Designing a nanobody against a Toprim domain-containing protein

A surface that mixes positive, negative and nonpolar side chains poses a chemical problem: a binder must cover the nonpolar parts without stranding charged groups away from water. The site studied here, on a Toprim domain-containing protein from Planococcaceae, was of this kind, with arginines, aspartates and alanines along a helical face and more hydrophobic residues nearby. The binder was a nanobody, numbered sequentially along its chain rather than by an antibody scheme. All structures and binding outcomes below were computed, not measured.

Target sequence: MHAVLVVEGKTDARAVRRVVHSNVAILQTYGTMSEYDIEQLLEPYESEPLFTMFDRDRTGDRLRAQCDALFFEAVHLVPPEPNVEVAETPPDVLRLIVAPYYALRKKDWL

Starting nanobody: EVQLVESGGGVVQPGGSLRLSCVASRIDFSSNIMAWYRQTPGNQRDWLATILLDGDAQYADSVKGRFTVSRDNAKNTVYLQMNSLRPEDTALYYCRDSNRNYWGQGTLVTVSS

At the start, the nanobody's CDR1 and CDR2 loops faced the target's R56, R58, D61, R62, R64 and A65. Its framework touched target A69, and CDR3 reached target D68, A74, V75 and V78. Each round tested a mutation in the incumbent, the best nanobody up to that point.

Round 1. S31L replaced a CDR1 serine that hydrogen-bonded to target R56. Against the target, the S31L form was predicted to perform on a par with the incumbent, which was retained. Leucine made no lasting contact. The hydrogen bond therefore seemed dispensable, perhaps because water could serve the arginine equally well.

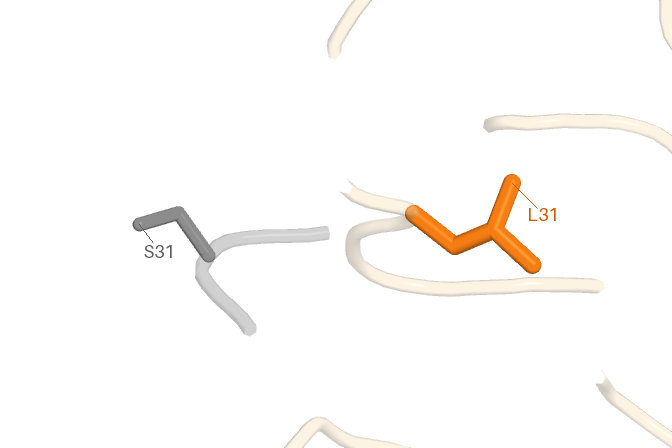
S31L, with the old binder laid onto the new pose and no target residue close enough to draw; close-ups show the old side chain in gray, the new one in orange and target residues in blue. Only one of the repeated predictions is pictured each time, with dashes for its possible hydrogen bonds; the text follows the consensus of the predictions, so the two can differ.

Round 2. N101D put a negative charge on a CDR3 residue that rested against target V75. Under N101D, predicted affinity went down, and the mutation was dropped. The complex could not be modelled with confidence, so any explanation is tentative. Aspartate resembles asparagine in shape, but its charge is costlier to remove from water beside a nonpolar group.

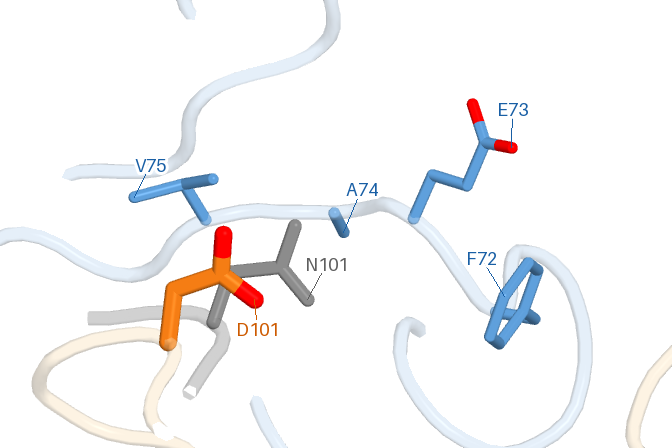
N101D beside target F72, E73, A74 and V75.

Round 3. L53T exchanged a CDR2 leucine that only grazed target D61 for a smaller, more polar residue. Applied to this binder, L53T was predicted to be beneficial, and it entered the incumbent. Threonine also just grazed D61, but elsewhere binder I33 now met target A65, and framework R45 met target F72. The benefit may have been indirect, through a change in how the nanobody sat.

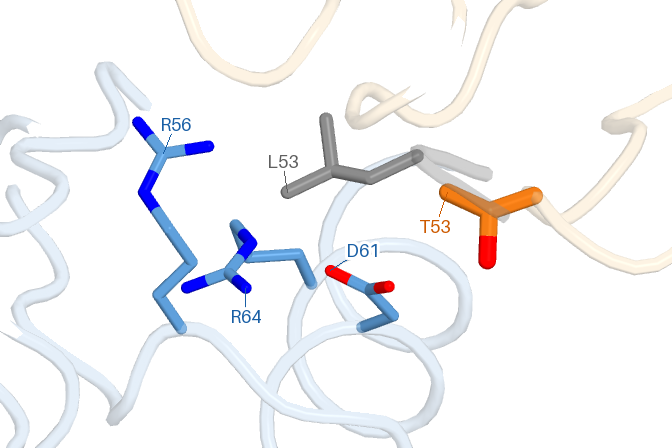
L53T with target R56, D61 and R64.

Round 4. D56S removed a CDR2 carboxylate that formed a salt bridge with target R58. Predicted binding stayed put, and so did the incumbent. Serine found no consistent partner. An exposed salt bridge often repays little more than the cost of displacing water, which may explain why this one was not missed.

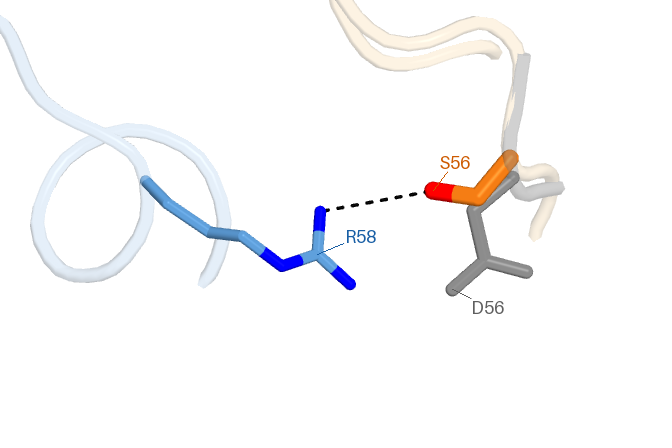
D56S near target R58.

Round 5. N101L replaced the CDR3 asparagine, which in this incumbent lay against target V75 and H76 and hydrogen-bonded to the H76 backbone. The mutant's predicted binding was greatly diminished, and it was discarded. No reliable binding arrangement emerged. Leucine is close to asparagine in size but has no hydrogen-bonding side chain, so it may have left a target backbone group unsatisfied.

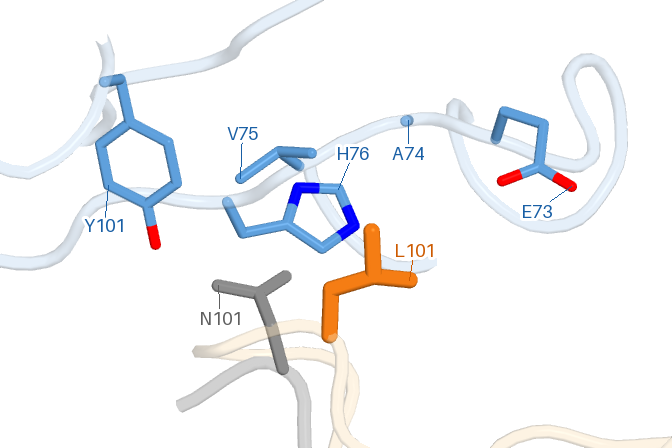
N101L with the target's E73, A74, V75, H76 and Y101.

Round 6. N99I placed a branched hydrophobic residue in CDR3, where asparagine touched target V78. The N99I form was predicted to perform worse than the incumbent and was set aside. Isoleucine kept V78 and reached target R64, but binder I33 lost target A65, while binder N101 lost both its contact with target V75 and its backbone hydrogen bond to H76. A local gain apparently came at the expense of the surrounding fit.

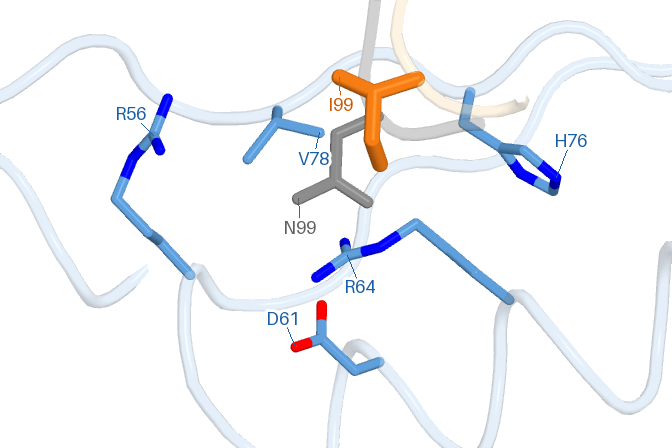
N99I among target R56, D61, R64, H76 and V78.

Round 7. L52F introduced an aromatic ring at a CDR2 position that leaned on target D61. Under L52F, predicted affinity went up, and the incumbent now carried L52F/L53T. Phenylalanine spanned target D61, R62 and A65. A flat ring can cover an alanine methyl group and the carbon stems of charged residues while leaving their tips in water, a plausible source of the gain.

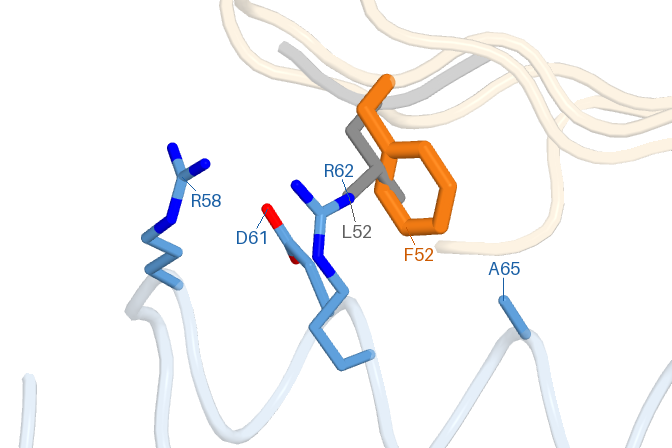
L52F with target R58, D61, R62 and A65.

Round 8. S98V replaced a CDR3 serine that hydrogen-bonded to target D68. The mutation was predicted to be beneficial for binding, making L52F/L53T/S98V the incumbent. Valine nestled against target R64, D68 and H76. Binder Y37 gained a hydrogen bond to D68 and binder R96 settled against the same residue, although binder W47 and T50 lost touch with target D68 and A65, respectively. Valine probably filled the space better, with tyrosine taking over the polar role.

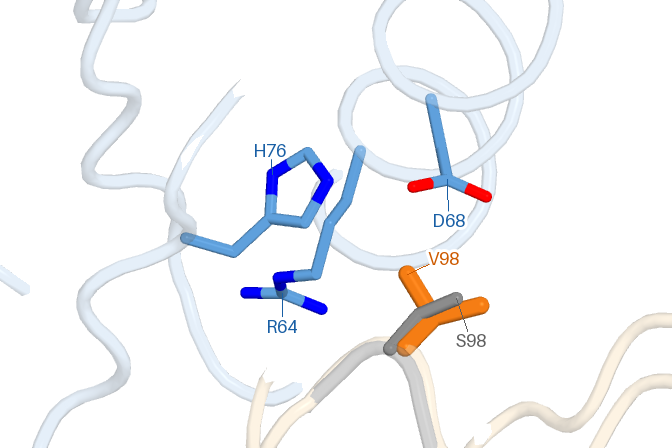
S98V with target R64, D68 and H76.

Round 9. N99V put valine in place of the CDR3 asparagine beside target V78. Predicted binding fell sharply, and the asparagine stayed. Valine only skimmed target R64, H76 and V78, and binder I33 and V98 both lost contact with R64. Like isoleucine, valine is nonpolar and branches next to the backbone. Either property might have disturbed the loop, since both mutations cost contacts at other positions.

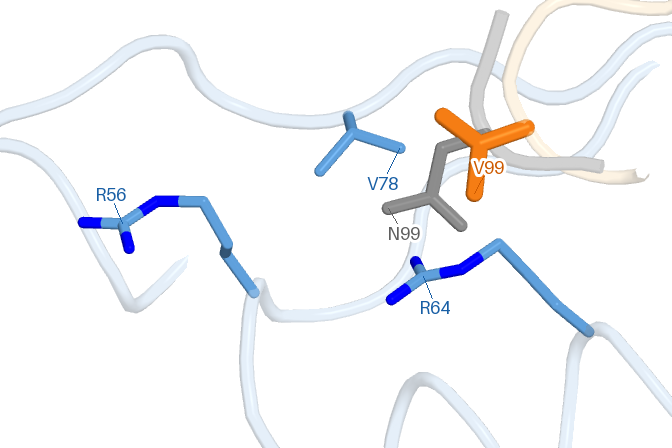
N99V near target R56, R64 and V78.

Round 10. F52I exchanged the CDR2 ring covering target D61, R62 and A65 for an aliphatic side chain. The mutant's predicted binding was diminished, so phenylalanine was kept. Isoleucine touched the same residues, and the identity of its partners could not explain the loss. Presumably it covered them less fully than a flat ring did.

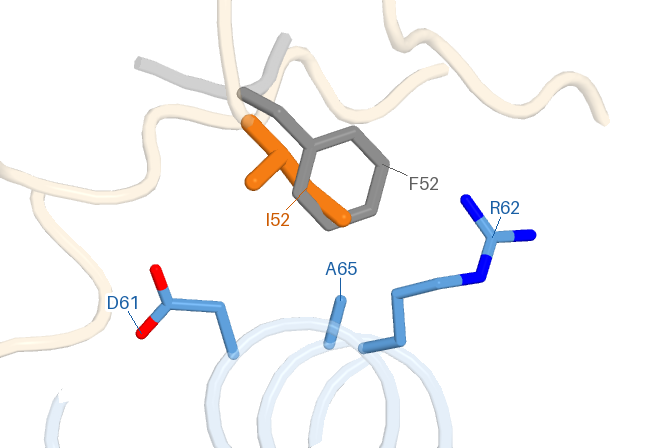
F52I against target D61, R62 and A65.

Round 11. F52W enlarged that same ring over target D61, R62 and A65. The F52W form was predicted to perform far worse than the incumbent and was rejected. Tryptophan kept these partners, but binder D56 lost the salt bridge it had been making with target R62. That alone seemed a thin explanation, given the tolerance of D56S earlier. More likely the larger ring crowded a space suited to phenylalanine.

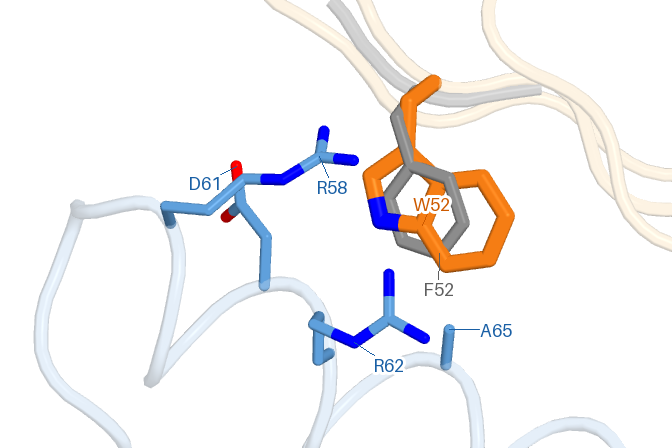
F52W with target R58, D61, R62 and A65.

Round 12. D54L replaced a CDR2 aspartate that was salt-bridged to target R58. Under D54L, predicted affinity held steady, and the incumbent stood. Leucine made no persistent contact, while binder D56 picked up a salt bridge to R58. The neighbouring aspartates may have been able to cover for each other.

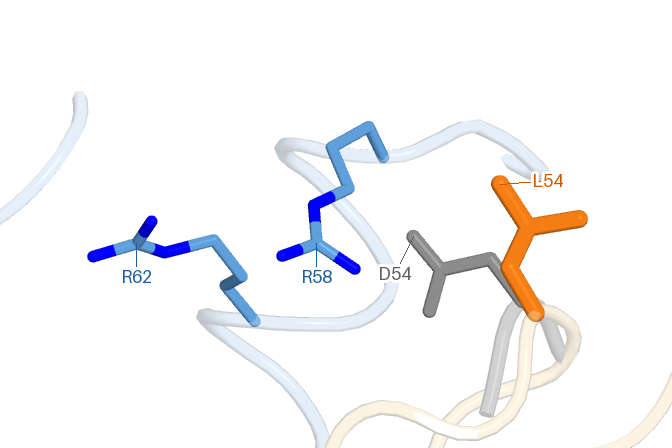
D54L near target R58 and R62.

Round 13. Q58L changed a CDR2 glutamine that just brushed target R62. The mutation was predicted to be neutral for binding and was not adopted. Leucine did not engage the target, suggesting that this position lay too far out for added hydrophobicity to matter.

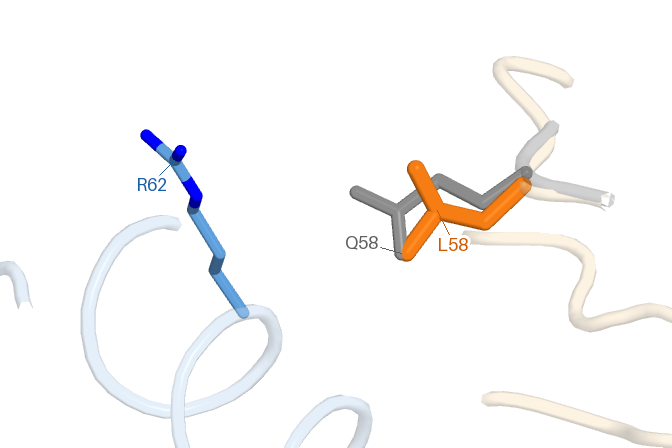
Q58L near target R62.

Round 14. N101D was tried again, now in L52F/L53T/S98V, where the asparagine touched target V75 and H76 and bonded to the H76 backbone. Predicted binding dropped steeply, and the incumbent was unchanged. Aspartate kept only a glancing contact with V75. A new salt bridge from binder D56 to target R58 and a hydrogen bond from binder R96 to the target's F72 backbone did not compensate. Unlike an amide, a charged carboxylate cannot donate a hydrogen bond, which may explain the loss of H76.

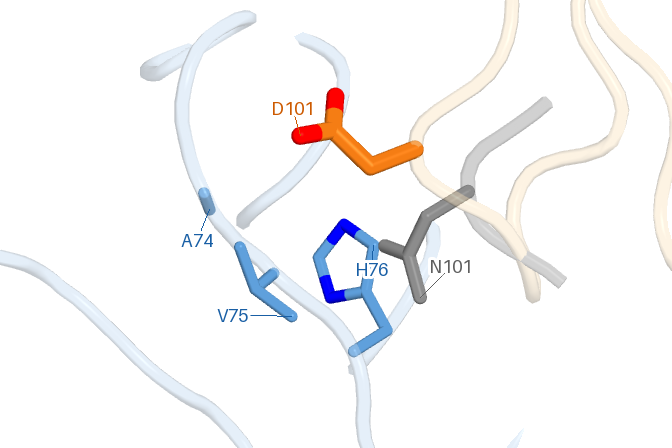
N101D with target A74, V75 and H76.

Round 15. R96E reversed the charge of a CDR3 arginine that lay against target D68, formed a salt bridge with it and hydrogen-bonded to the target's A74 backbone. The mutant's predicted binding was preserved at about the same level, and arginine was retained. Glutamate sat close to the like charge of D68, which would ordinarily be unfavorable. The contacts did not explain this tolerance.

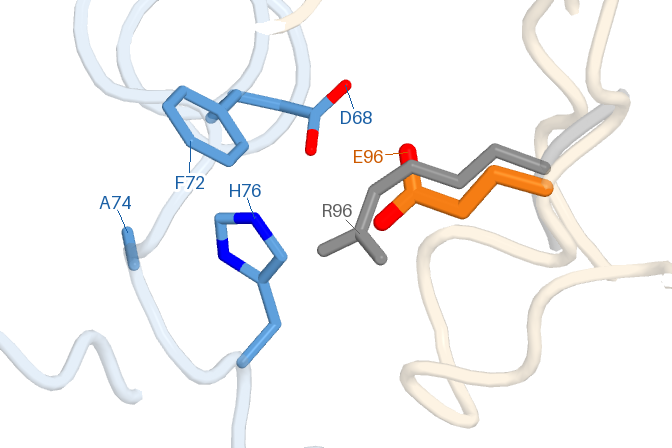
R96E with target D68, F72, A74 and H76.

Round 16. I33A shortened a CDR1 side chain that lay across target D61, R64 and A65. The I33A form was predicted to perform far worse than the incumbent and was discarded. Its placement on the target was uncertain. A lone methyl group probably could not replace the nonpolar bulk that isoleucine had set against the helix.

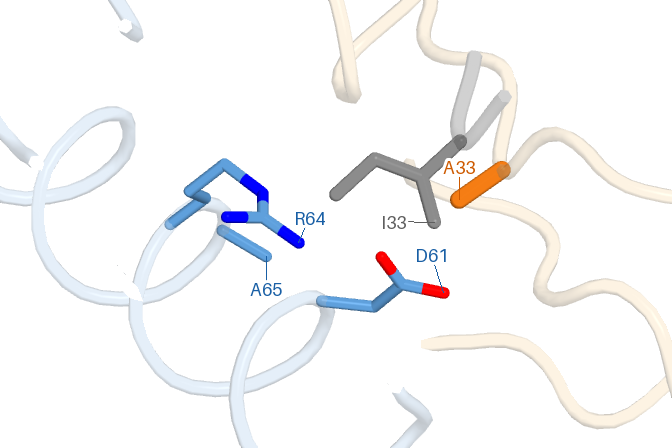
I33A with target D61, R64 and A65.

Round 17. N101F put an aromatic ring in place of the CDR3 amide that touched target V75 and H76 and bonded to the H76 backbone. Under N101F, predicted affinity went down markedly, so asparagine remained. The ring lay against target E73, A74 and V75, without the link to H76. Acidic, aliphatic and aromatic replacements had all fared worse, pointing to a need for the small neutral amide.

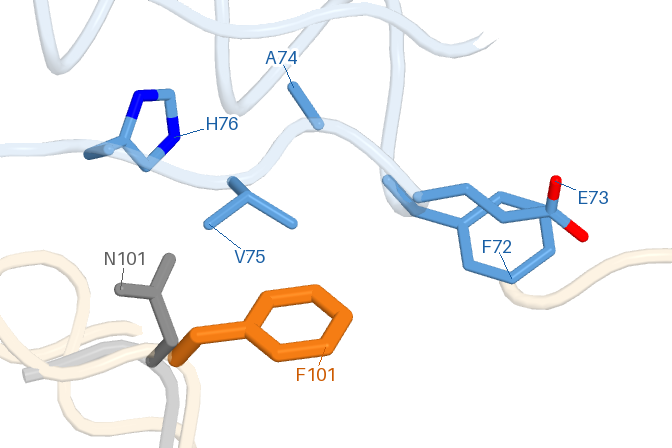
N101F among target F72, E73, A74, V75 and H76.

Round 18. V98Q introduced a longer, polar side chain where CDR3 met target R64, D68 and H76. The mutation was predicted to be strongly detrimental and was not kept. The modelled complex was too uncertain to assign new contacts. Since valine had also outperformed serine, the position seemed to prefer a compact nonpolar group.

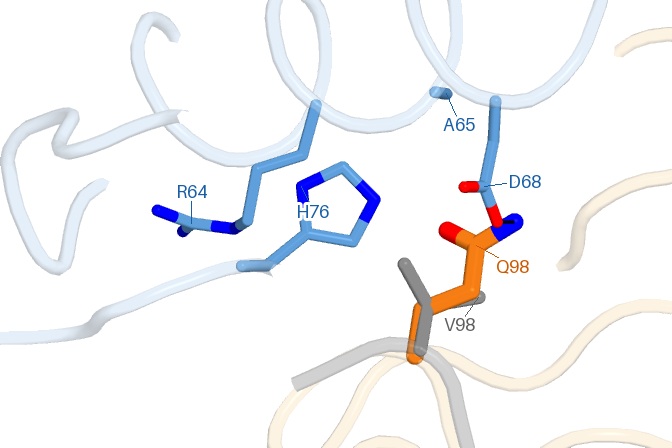
V98Q with target R64, A65, D68 and H76.

The best design overall was L52F/L53T/S98V. It was predicted to bind far better than the starting nanobody, and its interface was modelled with confidence.

Final nanobody: EVQLVESGGGVVQPGGSLRLSCVASRIDFSSNIMAWYRQTPGNQRDWLATIFTDGDAQYADSVKGRFTVSRDNAKNTVYLQMNSLRPEDTALYYCRDVNRNYWGQGTLVTVSS

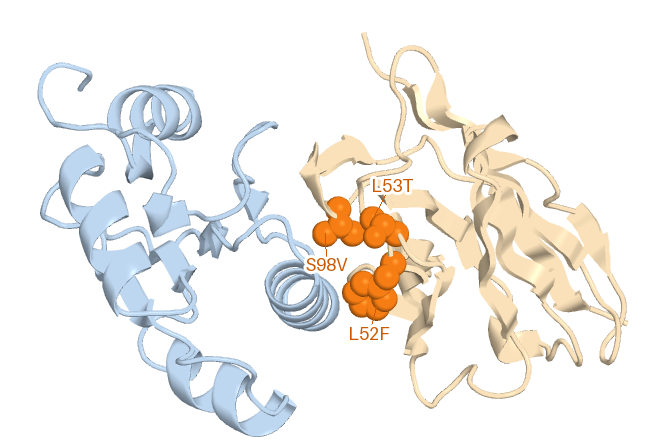
The final complex, with the target in pale blue, the binder in pale orange and the side chains that differ from the start as orange spheres.

For this target, the predictions favored closely fitted nonpolar side chains over the helical face. Binder position 33 needed bulk such as isoleucine's against target D61, R64 and A65. Position 52 did best with phenylalanine over target D61, R62 and A65, and position 98 with valine against target R64, D68 and H76. Threonine was preferred to leucine at position 53, perhaps indirectly.

Toward the target's V75, H76 and V78, the predictions favored asparagine at binder positions 99 and 101, the latter bonding to the H76 backbone. The framework also met the target, with Y37 bonding to target D68, W47 touching target A69, and Y37, Q44 and R45 gathering around target F72, although these positions were never varied.

Individual salt bridges from binder D54, D56 and R96 mattered little to predicted binding, and leucine at positions 31, 54 or 58 added nothing. The changes to avoid, by these predictions, were shrinking I33 to alanine, using isoleucine or tryptophan at 52, placing glutamine at 98, putting branched hydrophobic residues at 99, and trading the amide at 101 for an acidic or hydrophobic group.